How does a binder hold on to helices whose greasy side chains lie among acids and bases? Covering nonpolar surface is favorable, but burying a charge without a partner is costly. This site, on the RNA polymerase sigma-70 region 4 domain-containing protein of Ligilactobacillus agilis, posed that problem to a nanobody. Nothing was assayed: all structures and effects on binding were predicted by a model.

Target sequence: MSKFEENKRFLLGYRKIMDKIERLEEKLKVLTDRYELKAQAYSDEPKGGRPATLEDMVIQKEKLESRIAAYYSKSRAIRDKFEKAAEKMDNQTEARILDYYFFEGMTLEQIADELGYTVRHVSRLYHHGLSVIDL

Starting nanobody: QVQLQESGGGLVQPGGSLRLSCAASGSHDFPGRVGWYRQPPGKQREWVATIFFAEFQVYADSVKGRFAISRDNAKNTVYLQMNDLKPEDTAVYYCNAHTRKGHSWGQGTQVTVSS

Co-folded model of the target and the binder:
Amino acid sequence: MSKFEENKRFLLGYRKIMDKIERLEEKLKVLTDRYELKAQAYSDEPKGGRPATLEDMVIQKEKLESRIAAYYSKSRAIRDKFEKAAEKMDNQTEARILDYYFFEGMTLEQIADELGYTVRHVSRLYHHGLSVIDL
Amino acid sequence: QVQLQESGGGLVQPGGSLRLSCAASGSHDFPGRVGWYRQPPGKQREWVATIFFAEFQVYADSVKGRFAISRDNAKNTVYLQMNDLKPEDTAVYYCNAHTRKGHSWGQGTQVTVSS
């Protein structure tokens, strides 16, 4: 695998992890909303102890939170490694393009508009930047 | 698109405390995840802490035990309580809302820790 392909795969790992975190956050929101509705219903009824279904929801919520935290830590490791490597790049415009693309979620067209370049020029800098960055 | 405004920065002596605020407005899709970052003089921006929708928090090692991130859903505001401040905490502090489609940054608030 070329340095370009290896570096691209590594940095795309950030996007994949952030997508996973977002899906888990959606699941956590749904579970949290259901817990609040069910917990309110039980508080309106005669006291009989905490139901097993509410305890299961707390356990599920804690598991989702733990998974999100673990993935977030992995995403930070990728970002931190990129930031250290980007500081050392000869062409800081290339570093900015890689940051915009992989971490800001911008398309090459959006980056071109932001920097005042053509898409073709940004594409060349993107390719060269990925070929030379020491991750 | 959410708009963010930081406040609460200032000059403080070593060992002192400050509470930063990040108020969010103008969003149809208020993000569930908000982070604090800082940019020390002459250095690149670095991550400090993140709070998620379910209100759990993750911290950078350099601030664990000294900083606490929290949120107030009624005020649509995230806080960074900074205790036992050190000169190396001197920086412009930014809040950031993360979404899949990109992220929004505030304008920053200056924190200076010196005797």

Numbering runs sequentially along each chain, not by an antibody scheme. At the start, the binder's CDR2 lay against target helices around I68 and Y72, while CDR1 reached E25 and CDR3 reached E22 and E104. Each trial was compared with the parent sequence, the best design up to then, and only improvements were carried forward.

## Trial 1: R33M and K101H

With R33M in CDR1 and K101H in CDR3, the predicted grip on the target tightened. R33 had formed a salt bridge with the target's E25, whereas M33 settled against M18 and Y72. Meanwhile, the backbone of the binder's F53 gained a hydrogen bond to E25. Position 101 made no steady contact in either form, so nonpolar packing by methionine was the likelier, though unisolated, cause. Both replacements were kept.

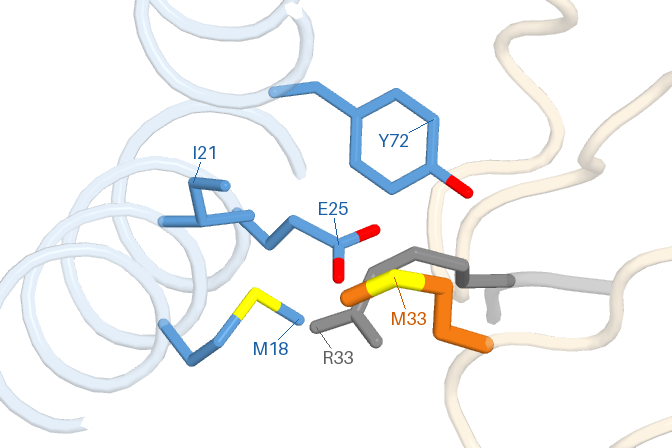
R33M beside the target's M18, I21, E25 and Y72, with the old side chain gray, the new one orange and target residues blue. Here and below, any dashes link polar atoms that lie close in one sampled model; the text follows the consensus of the predictions, so the two can differ.

## Trial 2: F56K and H103W

The binder bearing F56K in CDR2 and H103W in CDR3 was predicted to stick far worse than the parent sequence. F56 had rested on the target's E65 and A69, and H103 on E104, but the variant could not be placed reliably. Lysine may have lacked the ring's broad packing surface, or tryptophan may have been too bulky.

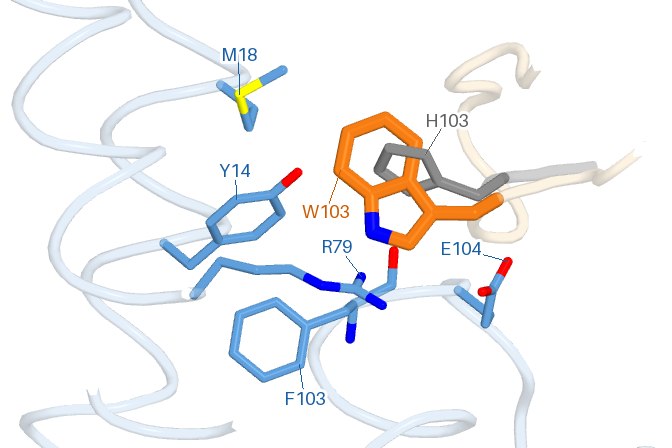
H103W, overlaid on the earlier pose, with the target's Y14, M18, R79, F103 and E104.

## Trial 3: F56E and H98M

After F56E and the CDR3 replacement H98M, computed binding deteriorated sharply. No dependable pose emerged. Glutamate would have brought a negative charge near the target's E65, a plausible source of repulsion, although the histidine that had leaned on the target's M18 was also gone.

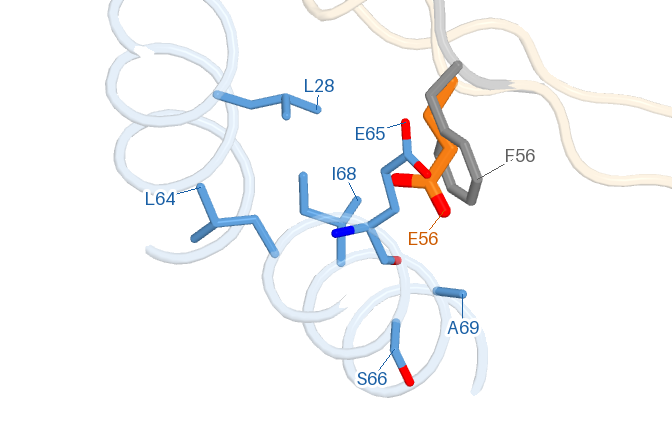
F56E, overlaid on the earlier pose, near the target's L28, E65, I68 and A69.

## Trial 4: V58L and H103R

V58L in CDR2, together with H103R, likely left complex formation about unchanged. The longer leucine retained valine's contact with the target's Y72 and also reached A69. R103 still lay against the target's E104 but came near the positive R79. Extra packing and repulsion may have cancelled, and neither replacement was kept.

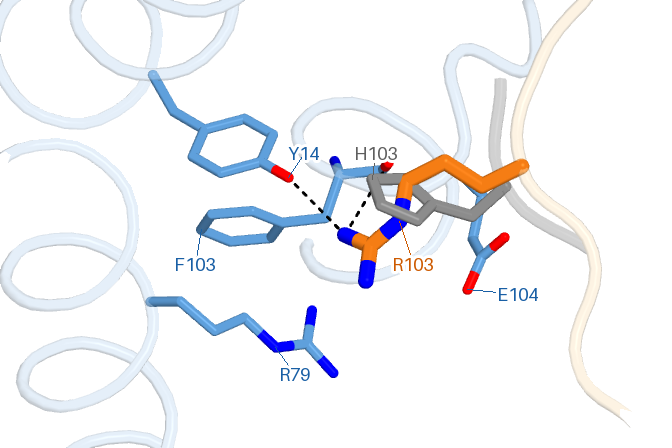
H103R with the target's Y14, R79, F103 and E104.

## Trial 5: T50R and H103A

With T50R in CDR2 and H103A in place, the binder appeared in the model to fall far short of the parent sequence. T50 had both touched and hydrogen-bonded to the target's Y72, and the variant's position was uncertain. Arginine may not have fitted threonine's space, while alanine offered little to replace histidine's contact with the target's E104.

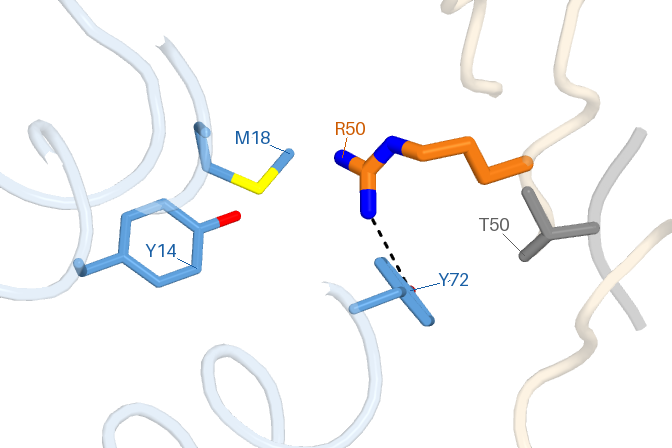
T50R with the target's Y14, M18 and Y72.

## Trial 6: T50S and G102S

On making T50S and the CDR3 replacement G102S, the modelled grip loosened greatly. No convincing complex formed. Serine preserved the hydroxyl at position 50 but lacked threonine's methyl group, which may have helped it fit the target's Y72. Alternatively, G102, which only grazed the target's E104, may have supplied flexibility the loop needed.

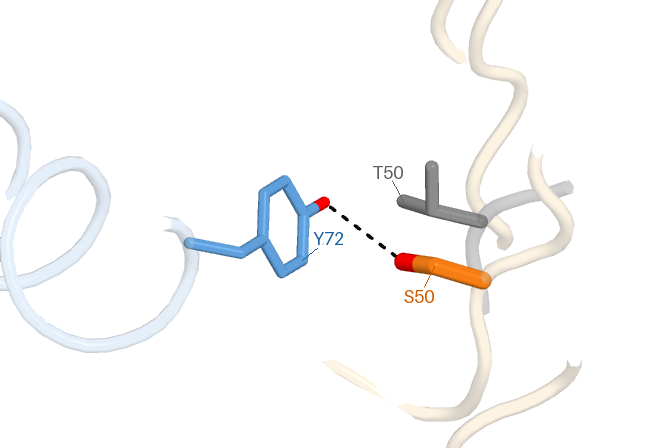
T50S beside the target's Y72.

## Trial 7: F52L and G102L

A binder carrying F52L in CDR2 and G102L was expected to hold less well than the parent sequence. F52 had spanned the target's I21, E25, I68 and Y72. Leucine kept only E25 and Y72, and the pose shifted, while L102 found no lasting contact. The smaller side chain at 52 probably left the space by the isoleucines underfilled.

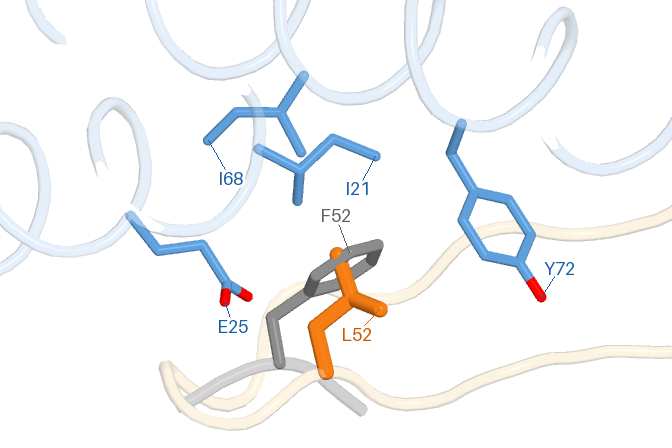
F52L among the target's I21, E25, I68 and Y72.

## Trial 8: F53L and R100K

With F53L in CDR2 and R100K in CDR3, predicted binding held roughly steady. Like phenylalanine, L53 lay against the target's K29 and hydrogen-bonded to E25 through its backbone, so the ring seemed dispensable. Either basic residue at 100 merely brushed the target's E22. The parent sequence stayed.

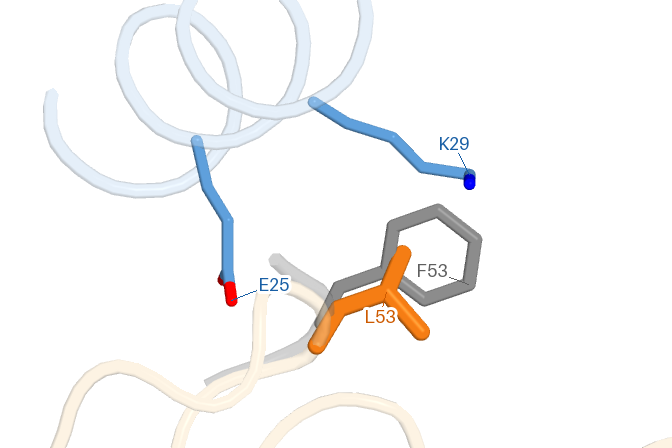
F53L with the target's E25 and K29.

## Trial 9: F52T and H98R

F52T with H98R likely disfavored complex formation strongly. The model found no trustworthy arrangement. Threonine was probably too short to cover the target's I21, I68 and Y72 as phenylalanine had, and arginine would have put a full charge beside its nonpolar M18.

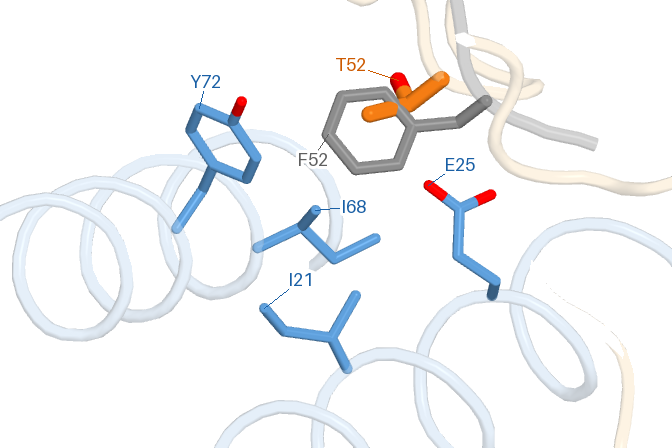
F52T amid the target's I21, E25, I68 and Y72.

## Trial 10: F52Y and F53S

Given F52Y and F53S, the binder appeared to underperform the parent sequence by a wide margin in the prediction. Its placement was unresolved. Tyrosine kept the ring but added a hydroxyl that may not have suited the target's isoleucines. Serine, for its part, offered little surface to lay against the target's K29.

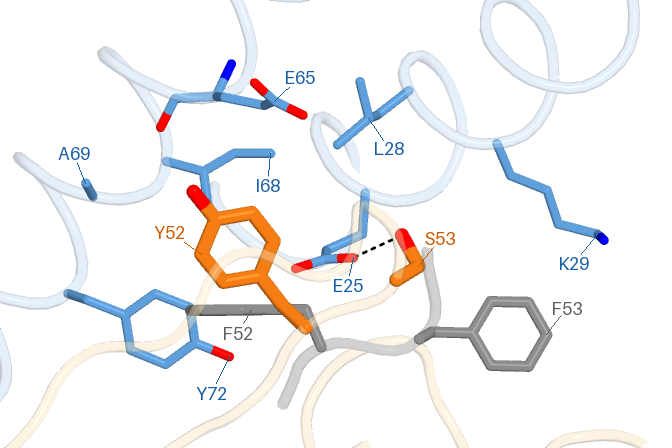
F52Y and F53S near the target's E25, K29, I68 and Y72.

## Trial 11: T50L and F56Y

With T50L and F56Y, the computed grip slackened severely. The variant had no reliable pose. Leucine could not supply threonine's hydrogen bond to the target's Y72, and tyrosine added a polar tip to the ring by E65 and A69. Either might have been responsible.

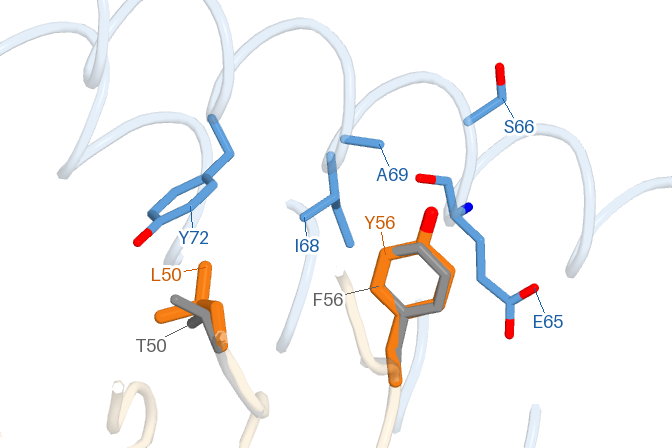
F56Y and T50L, overlaid on the earlier pose, with the target's E65, I68, A69 and Y72.

## Trial 12: F52T and H98M

The binder bearing F52T and H98M was predicted to attach much more poorly than the parent sequence. It could not be positioned with confidence. F52T had now fared badly beside both a charged and a nonpolar residue at 98, consistent with a need for the ring. However, both variants also lacked H98, so the causes remained entangled.

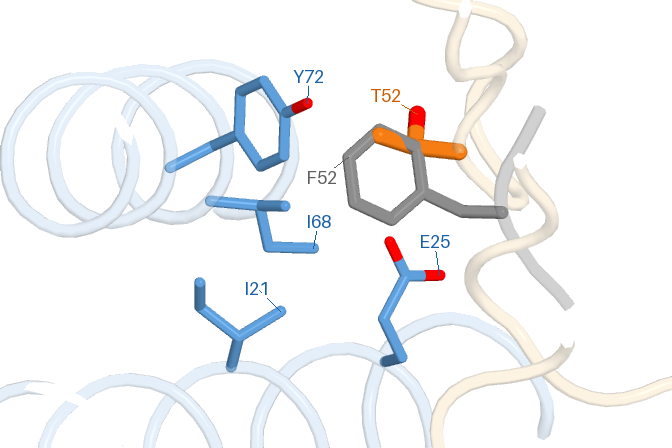
F52T and the surrounding target residues I21, E25, I68 and Y72.

## Trial 13: F53L and H103Q

When F53L was paired with H103Q, predicted binding improved. L53 again preserved phenylalanine's contacts. Whereas histidine had simply rested on the target's E104, Q103 also hydrogen-bonded to R79, lay against the target's F103, and bonded to that residue's backbone, including through its own main chain. The binder's H98 gained a hydrogen bond to the target's Y14.

Since F53L had made little difference alongside R100K, glutamine probably drove the gain, its amide being able to donate and accept hydrogen bonds. Both replacements entered the parent sequence.

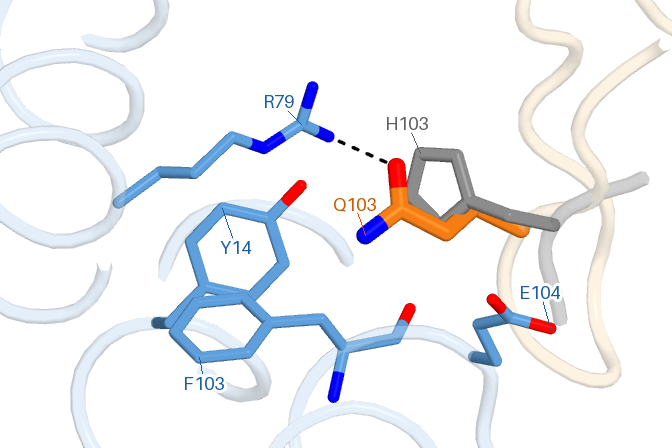
H103Q with the target's Y14, R79, F103 and E104.

## Trial 14: G32S and Q103D

G32S in CDR1, combined with Q103D, likely favored complex formation further. Aspartate turned the hydrogen bond with the target's R79 into a salt bridge and both touched and hydrogen-bonded to Y14. It kept the packing and main-chain pairing with the target's F103 but left E104. The binder's M33 also reached the target's I21.

S32, like glycine, only skimmed the target's E25, so matching an acid to R79 was the more plausible explanation. Both replacements were carried forward.

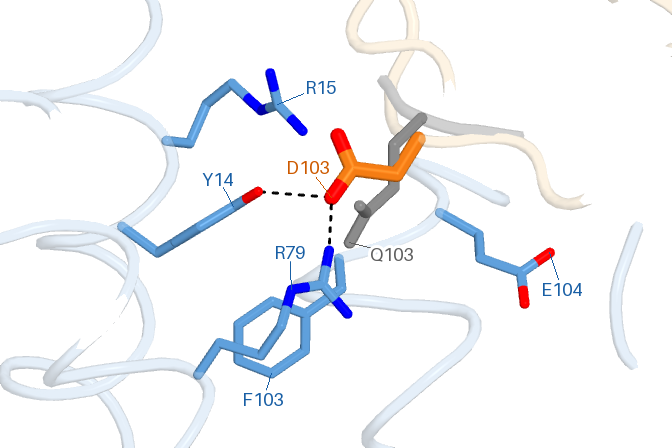
Q103D among the target's Y14, R15, R79, F103 and E104.

## Trial 15: A54L and G102R

With A54L in CDR2 and G102R in place, the modelled binder appeared to trail the parent sequence. L54 added the target's K29 to alanine's contact with L28. R102 leaned on the target's E104 and hydrogen-bonded to its backbone, where glycine had made only glancing contact. These added contacts did not explain the decline.

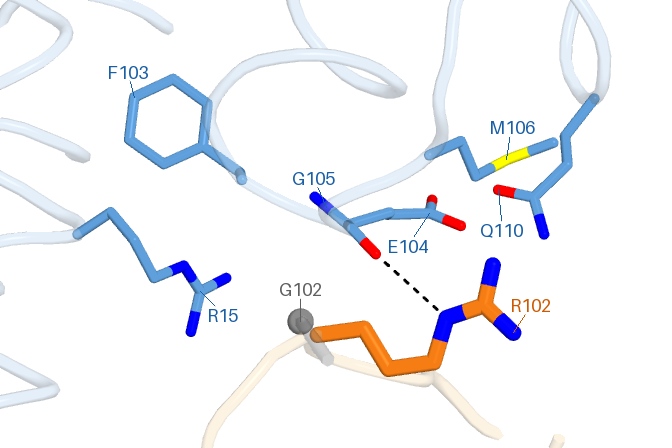
G102R near the target's R15, F103, E104 and G105.

## Trial 16: F56L and G102R

With F56L and G102R, the predicted hold weakened greatly. Leucine kept the target's E65 and I68 but lost A69, and R102 made only faint contacts. Next door, the binder's D103 lost its packing on the target's Y14 and its main-chain bond with F103. Removing glycine may have distorted the loop, compounding the reduced coverage at 56.

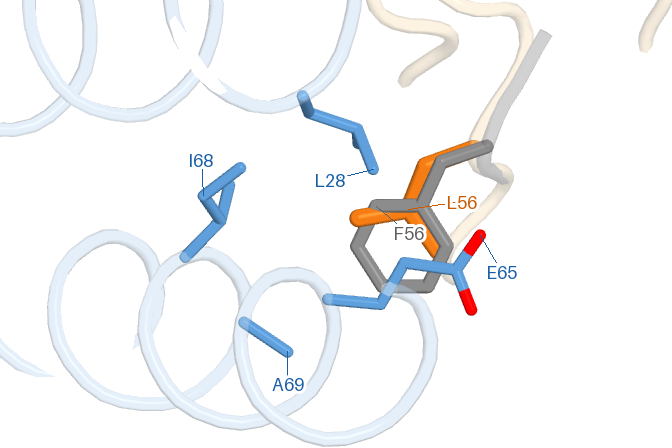
F56L with the target's L28, E65, I68 and A69.

## Trial 17: L53K and V58F

The binder bearing L53K and V58F was expected to stick worse than the parent sequence. K53 kept leucine's packing and backbone bond with the target's E25 without forming a salt bridge. F58 touched the target's A69 but gave up Y72, which valine and leucine had both reached, so the ring may have fitted poorly.

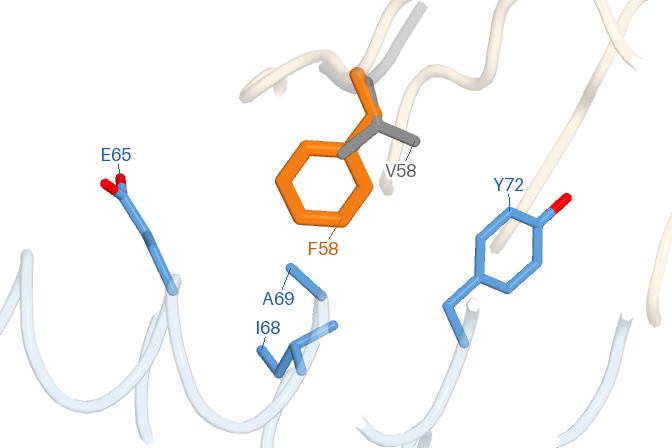
V58F with the target's E65, I68, A69 and Y72.

## What the target wants

The best design came from trial 14 and differed from the start by G32S, R33M, F53L, K101H and H103D. It was predicted to bind far better than the starting nanobody, with a confidently modelled interface.

Final sequence: QVQLQESGGGLVQPGGSLRLSCAASGSHDFPSMVGWYRQPPGKQREWVATIFLAEFQVYADSVKGRFAISRDNAKNTVYLQMNDLKPEDTAVYYCNAHTRHGDSWGQGTQVTVSS

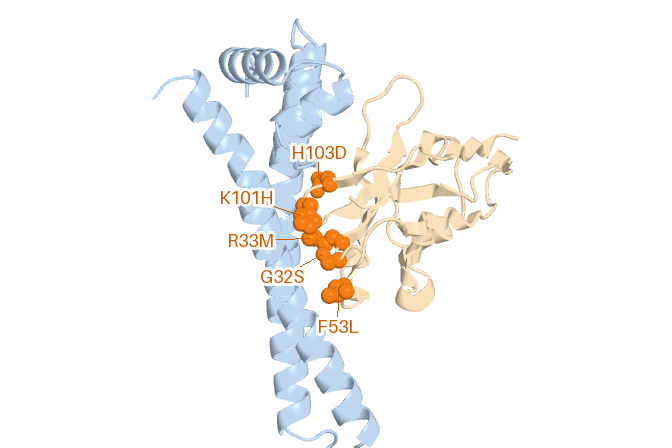
The whole final complex, with the target pale blue, the binder pale orange and side chains that differ from the start as orange spheres.

Because replacements came in pairs, preferences at single positions are inferences. The predictions favor nonpolar cover for the target's helices: binder F52 and F56 around I68, M33 on M18 and I21, and framework W47 on Y72 and R76. At the target's Y72, they also favor threonine's hydrogen bond from position 50 and valine or leucine at 58. Position 53 tolerates leucine or phenylalanine, with its backbone bonding to the target's E25.

In CDR3, the predictions favor H98 against the target's M18, glycine at 102, and a polar partner for R79 at 103, preferably aspartate, which also engages the target's Y14 and F103. They argue against shrinking, charging or hydroxylating the binder's rings at 52 and 56, replacing T50 or G102, and adding bulk at 54 or 58 merely to touch more of the target.